Researcher: The surface this nanobody covers is a patch of helices and loops on a DUF2262 domain-containing protein from Fusobacterium, where acidic side chains lie among hydrophobic ones.

The target sequence is: MENVKFFPDYKDVFIDEKLKYYFKPICTIGDYHFLTIDGIFCIKSYKFSENYYFGFKLKNGKYEFLGNIDCFGKNDVERLYEILERDFEENKKYYLDKKIKIANYVENILNKIEGIIFEEEQDLEYYIESFYCYNMAKYYYELKEKVVSVKALTENYGITPEDELLIDKEELKNCLGDFFVNIEDELELTPAPTEDMCVMGIEIIPFTMWGEIIGLLYDEKEDIIYLREQHS

The starting nanobody, numbered sequentially along its chain, is: QVQLVESGGGLVQPGGSLRLSCAASGSWSRIARVGWYRQAPGEQRESVASMMKYGRTKYADSVKGRFTISRDNAKNTVALQMNSLKPEDTAVYYCHAQEPRRPGYIHYWGQGTQVTVSS

The two are predicted to dock like this:
């Protein structure tokens, strides 16, 4: 994959840098940024942000979000993110060196935070878990140029970094080495809603969820990129 | 898929104790929340106790200090220890689990077990 850039800096992906609280850049292929919302749910519908379709314009290599952030609800995501980011920047080397397991990380963060309001506490834990998984994988990539899951980094899984569930190795072979980014014509994608939209996609097993495919649909008439997450 | 089966209900005198158990078939690794709900006749089903994936617990005010939720990962079971039972605890108790899935959570329910607190 000559044109794949893993874990691009959010400043190179988004015009509005606050989108980093909600969208996690996984990779860039050519001019297209593949994002996940692993860790958060789309719970309200707005134009360009409903049913897990998120519309963007590409301007000078960066995405302008056309939807409404309120689609993710009233959870204290922004404030939580700032706490998590500060903690991670201070402790990331320690987390990697000591192989801090996901469960221990989440418990430690939960004991430190006060006044963070999520409508459902399991969503709070999900956001915290997903933040760790993403940022540890990104940090390790920056050090070693390998995409490795947090479970592999912290739980001593053999040669191939995989979560605790055995994944079909065929799905894993298409990412860098043995990891789970599958970028190819043979991916089984849900057809586009109209013939005017092109479909391109990667298959990523999200860090905390299973069987998700990140796809991009391009509407040539409106010049709009839609991020679509689908279950495989 | 997860299938849930409750056991341990029955008739008990006020001040007594019961232990409910919920056995799961299938994988627990993706479950974000497990817990117990109850429903008395003519009332809405209400949350009694829950345990999040990483062990944090939450209790209804009416049972706090009397009920304890626990999990046995080796047996894939969730239990509710109910002490100092009161007549108002009489209800059908349901085991509940949530699995994260877009657009939200899949909810799994057991068939329920009757708890009756009566003199």
């Amino acid at each position: 994959m000559e044109n794949v850039k893993f874990f691009p800096d959010y400043k190179d992906v988004f015009i509005d840098e606050k989108l980093k609280y909600y969208f996690k850049p996984i990779c860039t292929i050519g001019d297209y940024h593949f994002l996940t919302i692993d860790g958060i749910f789309c719970i309200k519908s707005y134009k360009f942000s409903e049913n897990y379709y998120f519309g963007f314009k590409l301007k000078n290599g960066k995405y302008e979000f056309l939807g409404n952030i309120d689609c993710f609800g009233k959870n204290d995501v922004e404030r939580l993110y700032e706490i998590l980011e500060r903690d991670f920047e201070e402790n990331k080397k320690y987390y990697l060196d000591k192989k801090i397991k996901i469960a221990n990380y989440v418990e430690n963060i939960l004991n430190k935070i006060e006044g963070i309001i999520f409508e459902e506490e399991q969503d709070l834990e999900y956001y915290i878990e997903s933040f760790y998984c993403y940022n540890m994988a990104k940090y390790y990539y920056e050090l070693k140029e390998k995409v490795v899951s947090v479970k592999a980094l912290t739980e001593n899984y053999g040669i191939t970094p995989e979560d605790e569930l055995l994944i079909d190795k065929e799905e894993l072979k298409n990412c860098l080495g043995d990891f789970f980014v599958n970028i190819e014509d043979e991916l089984e994608l849900t057809p586009a809603p109209t013939e005017d939209m092109c479909v391109m996609g990667i298959e990523i097993i999200p860090f905390t969820m299973w069987g998700e495919i990140i796809g991009l649909l391009y509407d040539e008439k409106e010049d709009i990129i839609y991020l679509r997450e689908q279950h495989s | 898929q997860v299938q849930l089966v409750e056991s341990g209900g029955g008739l008990v005198q006020p001040g007594g104790s019961l232990r409910l158990s919920c056995a799961a078939s299938g994988s627990w690794s993706r479950i974000a929340r497990v817990g117990w709900y109850r429903q008395a006749p003519g009332e809405q089903r209400e949350s009694v106790a829950s345990m999040m994936k990483y062990g944090r617990t939450k209790y209804a005010d009416s049972v706090k200090g009397r009920f304890t939720i626990s999990r046995d990962n080796a047996k894939n079971t969730v239990a509710l220890q109910m002490n100092s039972l009161k007549p108002e605890d009489t209800a059908v108790y349901y085991c509940h689990a949530q699995e994260p899935r877009r657009p939200g959570y899949i909810h799994y329910w057991g068939q329920g077990t009757q708890v009756t607190v009566s003199s």

How do they meet?

Modeller: Every structure and binding effect here is computed, and none of these nanobodies has been made or assayed. The binder's CDR2 lies against target helices bearing Val106, Glu121 and Glu129. CDR3 reaches loops around target Ile37, Phe41 and Tyr52, and CDR1 touches target Trp210. Each variant is compared with its parent, the best design up to that point.

Researcher: What does Arg101Asn/Pro103Ile do in CDR3?

Modeller: It ranks far worse. In the parent, Arg101 rests against target His231, and the Pro103 backbone hydrogen-bonds to target Tyr52. The variant has no reliable placement, and neither mutation can be blamed alone.

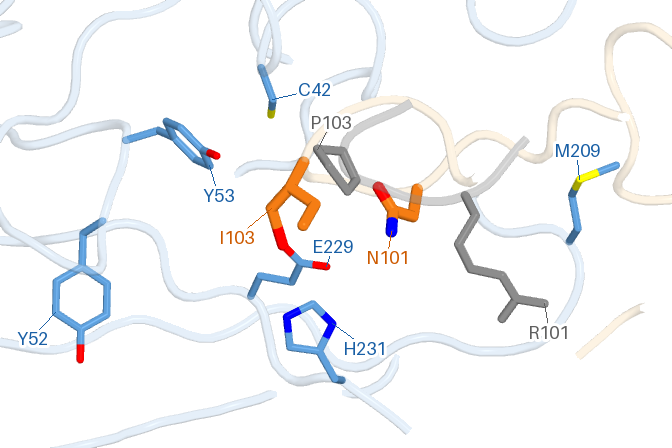
Arg101Asn/Pro103Ile near target Tyr52 and His231, with old side chains gray, new ones orange and target residues blue. Throughout, dashed lines are the polar contacts of just the one model drawn; a bond that most other predictions lack is treated as absent in the text.

Researcher: And Tyr54Asp/Arg56Lys in CDR2?

Modeller: Predicted binding is much weaker. Tyr54 covers target Ile102, Ala103 and Val106 and hydrogen-bonds to Glu129, while Arg56 touches target Leu110 and forms a salt bridge with Glu121. The new contacts are uncertain, and the two effects can't be separated here.

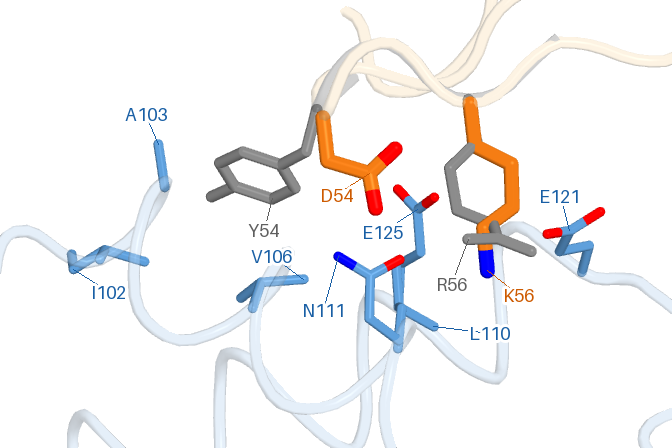
Tyr54Asp/Arg56Lys laid onto the parent's pose, beside target Val106, Leu110 and Glu121.

Researcher: How about Gly104Ala/Tyr105Arg in CDR3?

Modeller: That is a far poorer predicted binder, with no dependable pose. Gly104 only grazes target Phe41, whereas Tyr105 lies against target Phe41 and Gln122 and hydrogen-bonds to Asp123. Losing the ring or the glycine's flexibility could each matter.

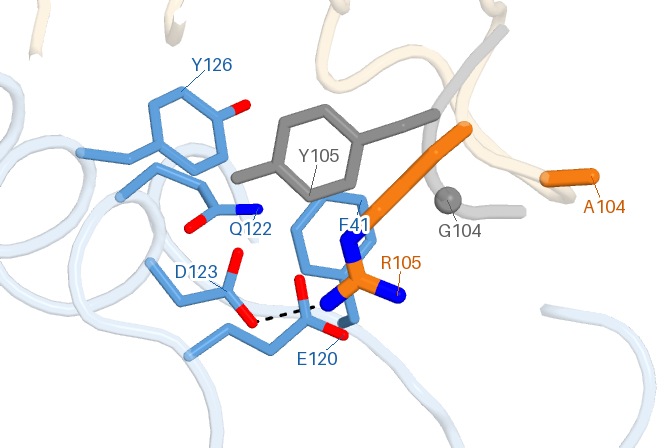
Gly104Ala/Tyr105Arg with target Phe41, Gln122 and Asp123.

Researcher: What happens with Arg30Gly in CDR1?

Modeller: It ranks worse. Arg30 leans on target Trp210, and glycine has no side chain to lay against that aromatic ring. This may explain the loss, though the variant's position is unclear.

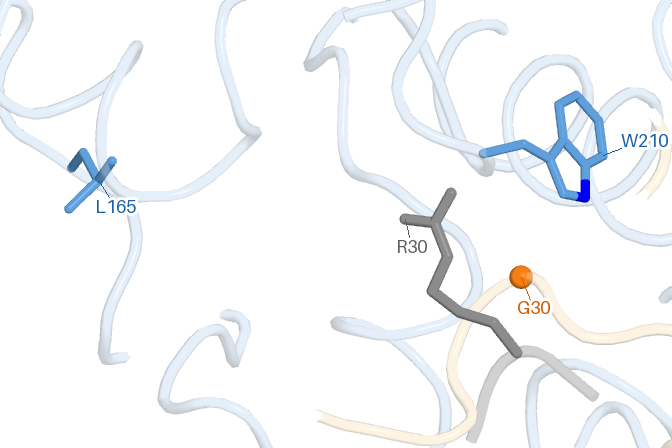
Arg30Gly beside target Leu165 and Trp210.

Researcher: And Tyr54Arg in CDR2?

Modeller: Predicted binding is far weaker, and the nanobody can't be placed with confidence. Arginine might seem suited to target Glu129, but its charged tip is probably a poor cover for the hydrophobic Ile102, Ala103 and Val106 nearby.

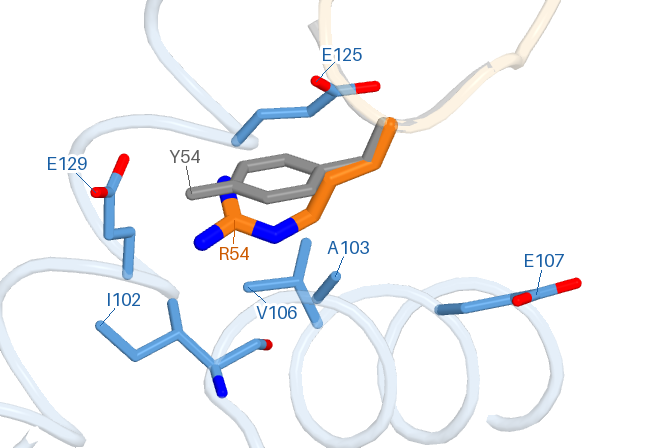
Tyr54Arg laid onto the parent's pose, near target Ile102, Val106 and Glu129.

Researcher: What about Arg102Pro in CDR3?

Modeller: It is a better predicted binder and becomes the parent. Arg102 touches target Ile37 and Tyr52 and forms salt bridges with Glu212 and Glu229. Proline gives up those bridges and sits against target Ile37 and Tyr126. Other binder residues gain contacts too: Pro100 with target Tyr126, Pro103 with target Ile37, and Met52 with target Glu121. A stiffer loop may seat the whole nanobody more snugly.

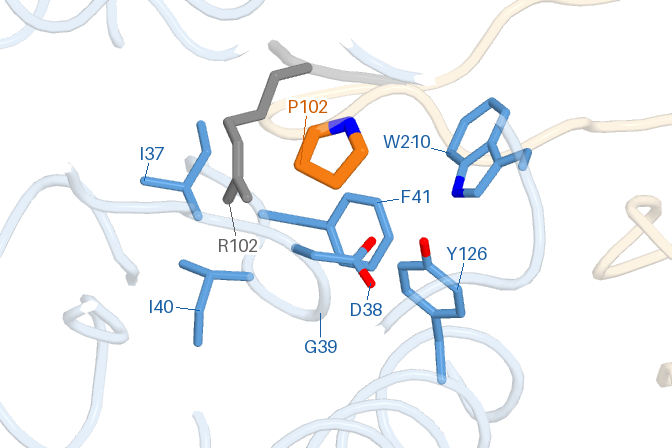
Arg102Pro near target Ile37 and Tyr126, with the old binder laid onto the new pose.

Researcher: How does Tyr54Asp fare alone on this parent?

Modeller: It ranks far worse, with no trustworthy pose. Here Tyr54 contacts target Ala103, Val106 and Glu125. Aspartate brings a negative charge toward glutamates, but since arginine also fares badly, the missing ring is the likelier common cause.

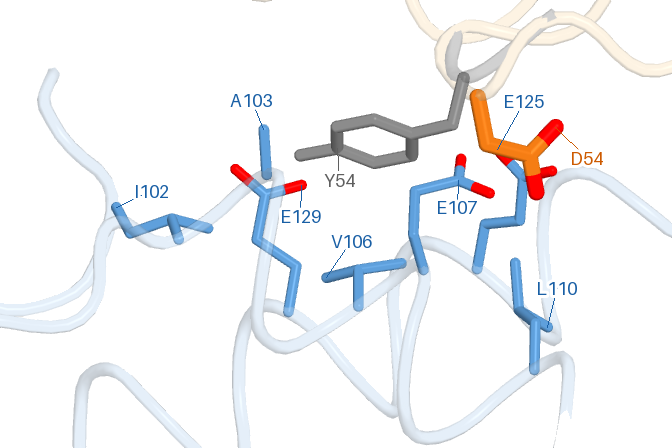
Tyr54Asp laid onto the parent's pose, beside target Ala103, Val106 and Glu125.

Researcher: And Met52Phe, also in CDR2?

Modeller: Predicted binding is stronger, so the mutation is kept. Methionine touches target Glu121, Gln122 and Glu125. Phenylalanine retains Glu121 and Gln122, while binder Lys53 gains a backbone hydrogen bond to target Glu125. The flat ring plausibly fits well against the carbon stems of those polar side chains.

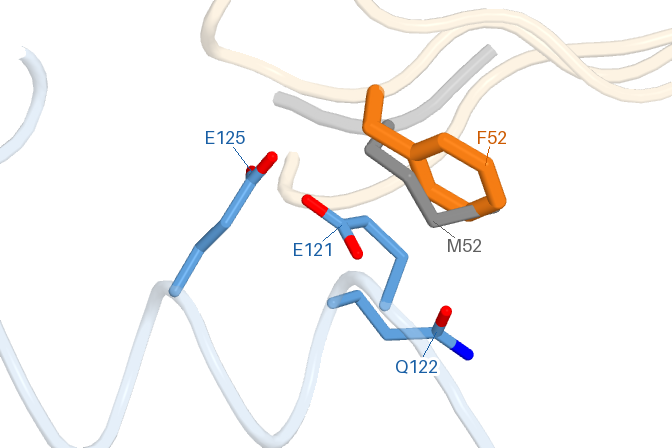
Met52Phe with target Glu121, Gln122 and Glu125.

Researcher: What does Pro103Gly do in CDR3?

Modeller: It gives a much poorer predicted binder. Pro103 now nestles against target Ile37 and Cys42, with a backbone-to-backbone hydrogen bond to Cys42. The variant's contacts are unresolved, but glycine removes the ring and probably loosens the loop that presents this bond.

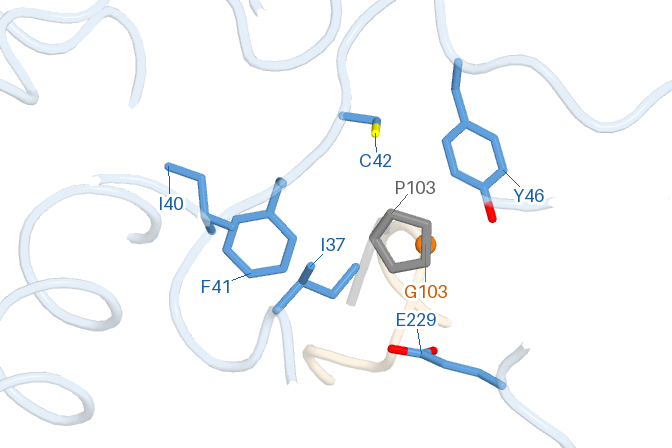
Pro103Gly laid onto the parent's pose, near target Ile37 and Cys42.

Researcher: And Tyr105Arg by itself?

Modeller: It ranks far worse. Arginine still touches target Phe41 and replaces the hydrogen bond to Asp123 with a salt bridge. However, it loses target Gln122, and binder Pro103 comes off target Ile37. The charge pair apparently can't make up for the tyrosine's fit.

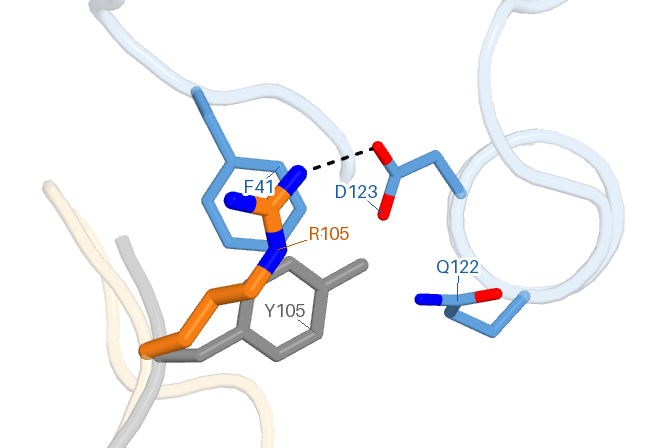
Tyr105Arg beside target Phe41, Gln122 and Asp123.

Researcher: What if Pro102Arg restores the starting residue?

Modeller: Predicted binding is much weaker. Arginine recovers its salt bridges to target Glu212 and Glu229 and hydrogen-bonds to the Ile40 backbone, but lacks proline's contacts with target Asp38 and Tyr126. Binder Arg101 also leaves target His231, and Pro103 loses both target Ile37 and the bond to Cys42. The cost seems to fall largely on the neighbours.

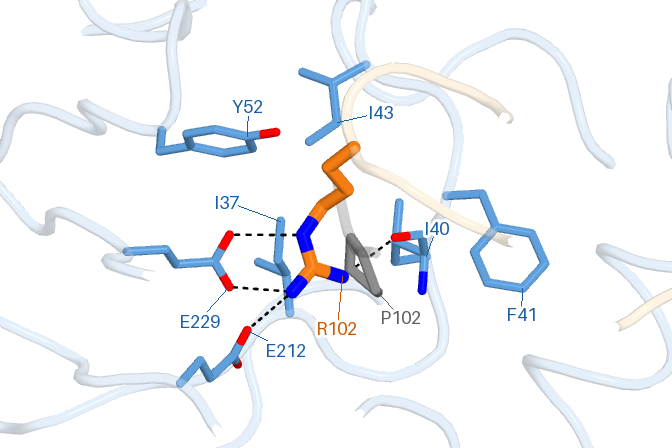
Pro102Arg with target Ile40, Glu212 and Glu229.

Researcher: And Pro102Phe?

Modeller: That is a poorer predicted binder. Proline contacts target Ile37, Asp38, Tyr126 and Met209, while phenylalanine reaches only Tyr52. The binder's Pro100 and Pro103 lose target Tyr126 and Ile37 respectively, and its Lys53 loses the backbone bond to target Glu125. Hydrophobicity alone doesn't appear to replace proline's shape.

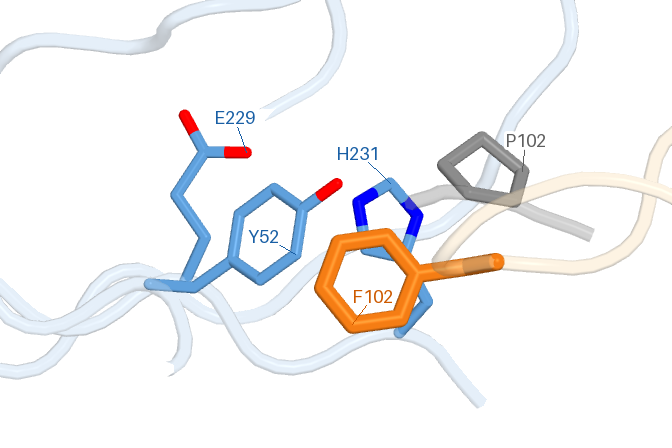
Pro102Phe near target Tyr52 and His231, with the old binder laid onto the new pose.

Researcher: How about Pro103Phe, next door?

Modeller: It ranks worse. The residue trades target Ile37 and Cys42 for Tyr52, Glu229 and His231. Binder Pro102 gains target Trp210 but leaves Ile37 and Tyr126, and binder Pro100 also leaves Tyr126. The larger ring seems to pull the loop out of its seat.

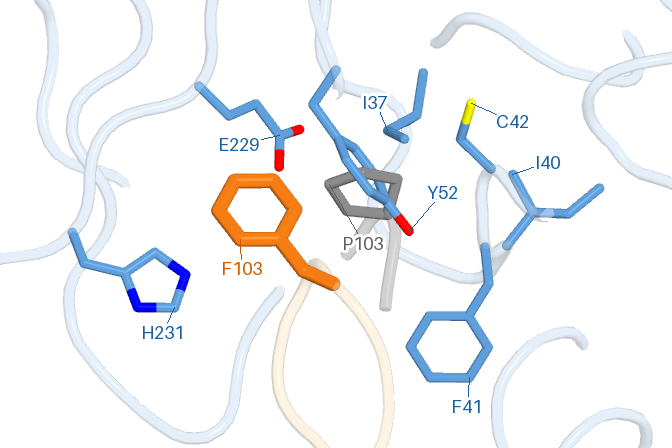
Pro103Phe with target Ile37, Cys42, Tyr52 and His231.

Researcher: What does Ala32His do in CDR1?

Modeller: Predicted binding becomes far weaker. Alanine just brushes target Gln122. Histidine reaches target Tyr126, but the nanobody shifts and its Pro103 loses target Ile37, suggesting there is little room for a bulky side chain.

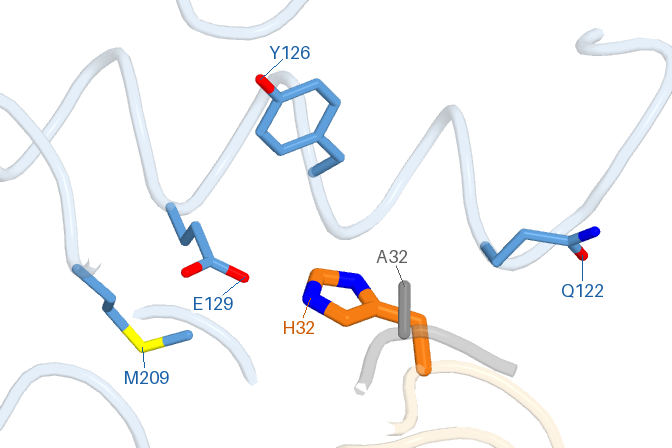
Ala32His beside target Gln122 and Tyr126.

Researcher: And Arg56Lys/Gly104Met, across CDR2 and CDR3?

Modeller: This variant ranks better, and both mutations carry forward. Lys56 keeps the salt bridge to target Glu121 while giving up Leu110. Where Gly104 only skims target Phe41, Met104 lies against Tyr52. Binder Pro102 adds a backbone hydrogen bond to target His231, and Pro103 reaches target Phe54. Fuller hydrophobic packing may help, but neither mutation is seen alone.

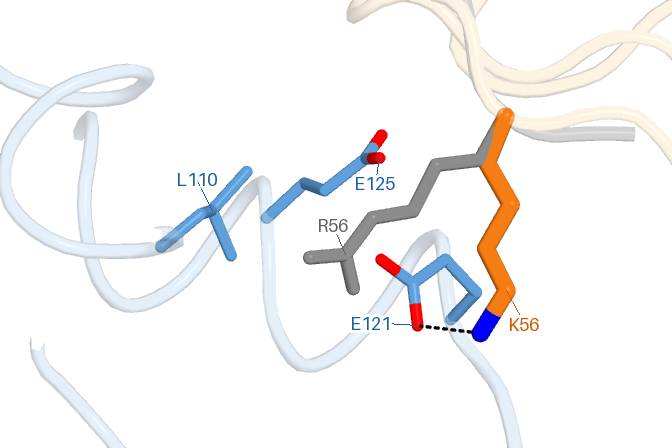
Arg56Lys with target Leu110, Glu121 and Glu125.

Researcher: What about Ala32Pro in CDR1?

Modeller: It is a far poorer predicted binder. Both residues contact target Gln122, so the local contact doesn't explain it. Elsewhere, binder Pro100 moves from target Tyr126 to Trp210, Pro102 replaces Arg101 against target His231, and Lys53 loses its bond to target Glu125. Proline may distort CDR1 and disturb the adjacent loops.

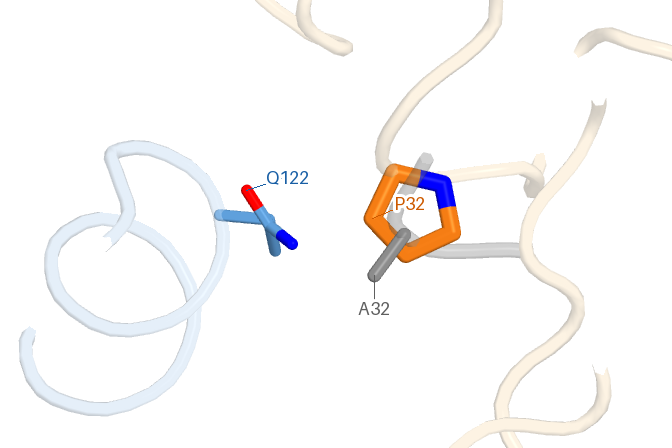
Ala32Pro beside target Gln122.

Researcher: And Pro102Arg on the current parent?

Modeller: It ranks far worse. Arginine keeps target Ile37 and the His231 bond and forms salt bridges with Asp38 and Glu229, while binder Tyr54 gains target Glu107. Yet binder positions 100 and 102 both lose target Phe41 and Tyr126, and Pro103 loses target Ile37. Again, loop packing seems to outweigh added charge pairs.

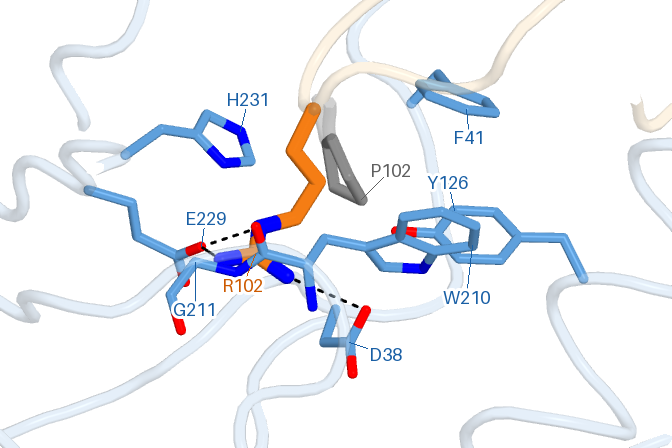
Pro102Arg with target Asp38, Phe41, Tyr126 and Glu229.

Researcher: Which design is best overall?

Modeller: The one carrying Met52Phe/Arg56Lys/Arg102Pro/Gly104Met. It is a far better predicted binder than the start, and its interface is confidently modelled.

Its sequence is: QVQLVESGGGLVQPGGSLRLSCAASGSWSRIARVGWYRQAPGEQRESVASMFKYGKTKYADSVKGRFTISRDNAKNTVALQMNSLKPEDTAVYYCHAQEPRPPMYIHYWGQGTQVTVSS

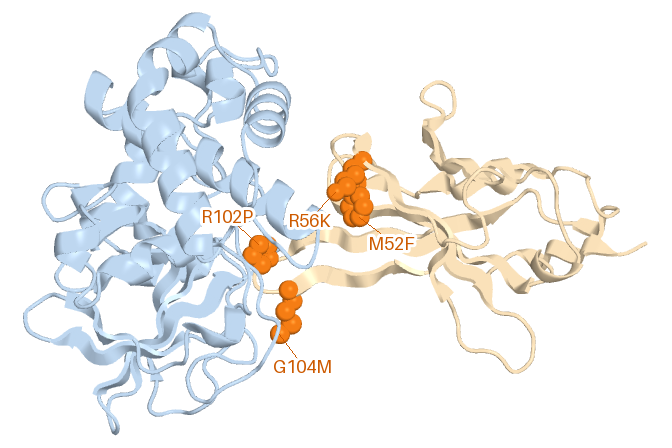
The whole final complex, with the target pale blue, the binder pale orange and side chains that differ from the start as orange spheres.

Researcher: So what does this target want from a binder?

Modeller: The predictions favor a proline-rich CDR3, with Pro102 and Pro103 seated around target Ile37, Cys42 and Tyr126, and the aromatic Tyr105 spanning target Phe41, Gln122 and Asp123. In CDR2 they favor rings too: Phe52 against target Glu121 and Gln122, and Tyr54 over target Ala103 and Val106. Alongside these, the binder's positive Arg33, Lys53 and Lys56 pair with target Glu120, Glu129 and Glu121 respectively. Met104 and Lys56 are supported as mutations only together. In CDR1, keep the long Arg30 on target Trp210 and the small Ala32.

The predictions argue against replacing either tyrosine with a charged residue, loosening or enlarging positions 102 and 103, and putting histidine or proline at 32. Although the surface is acidic, they disfavor salt bridges that come at the expense of CDR3 packing.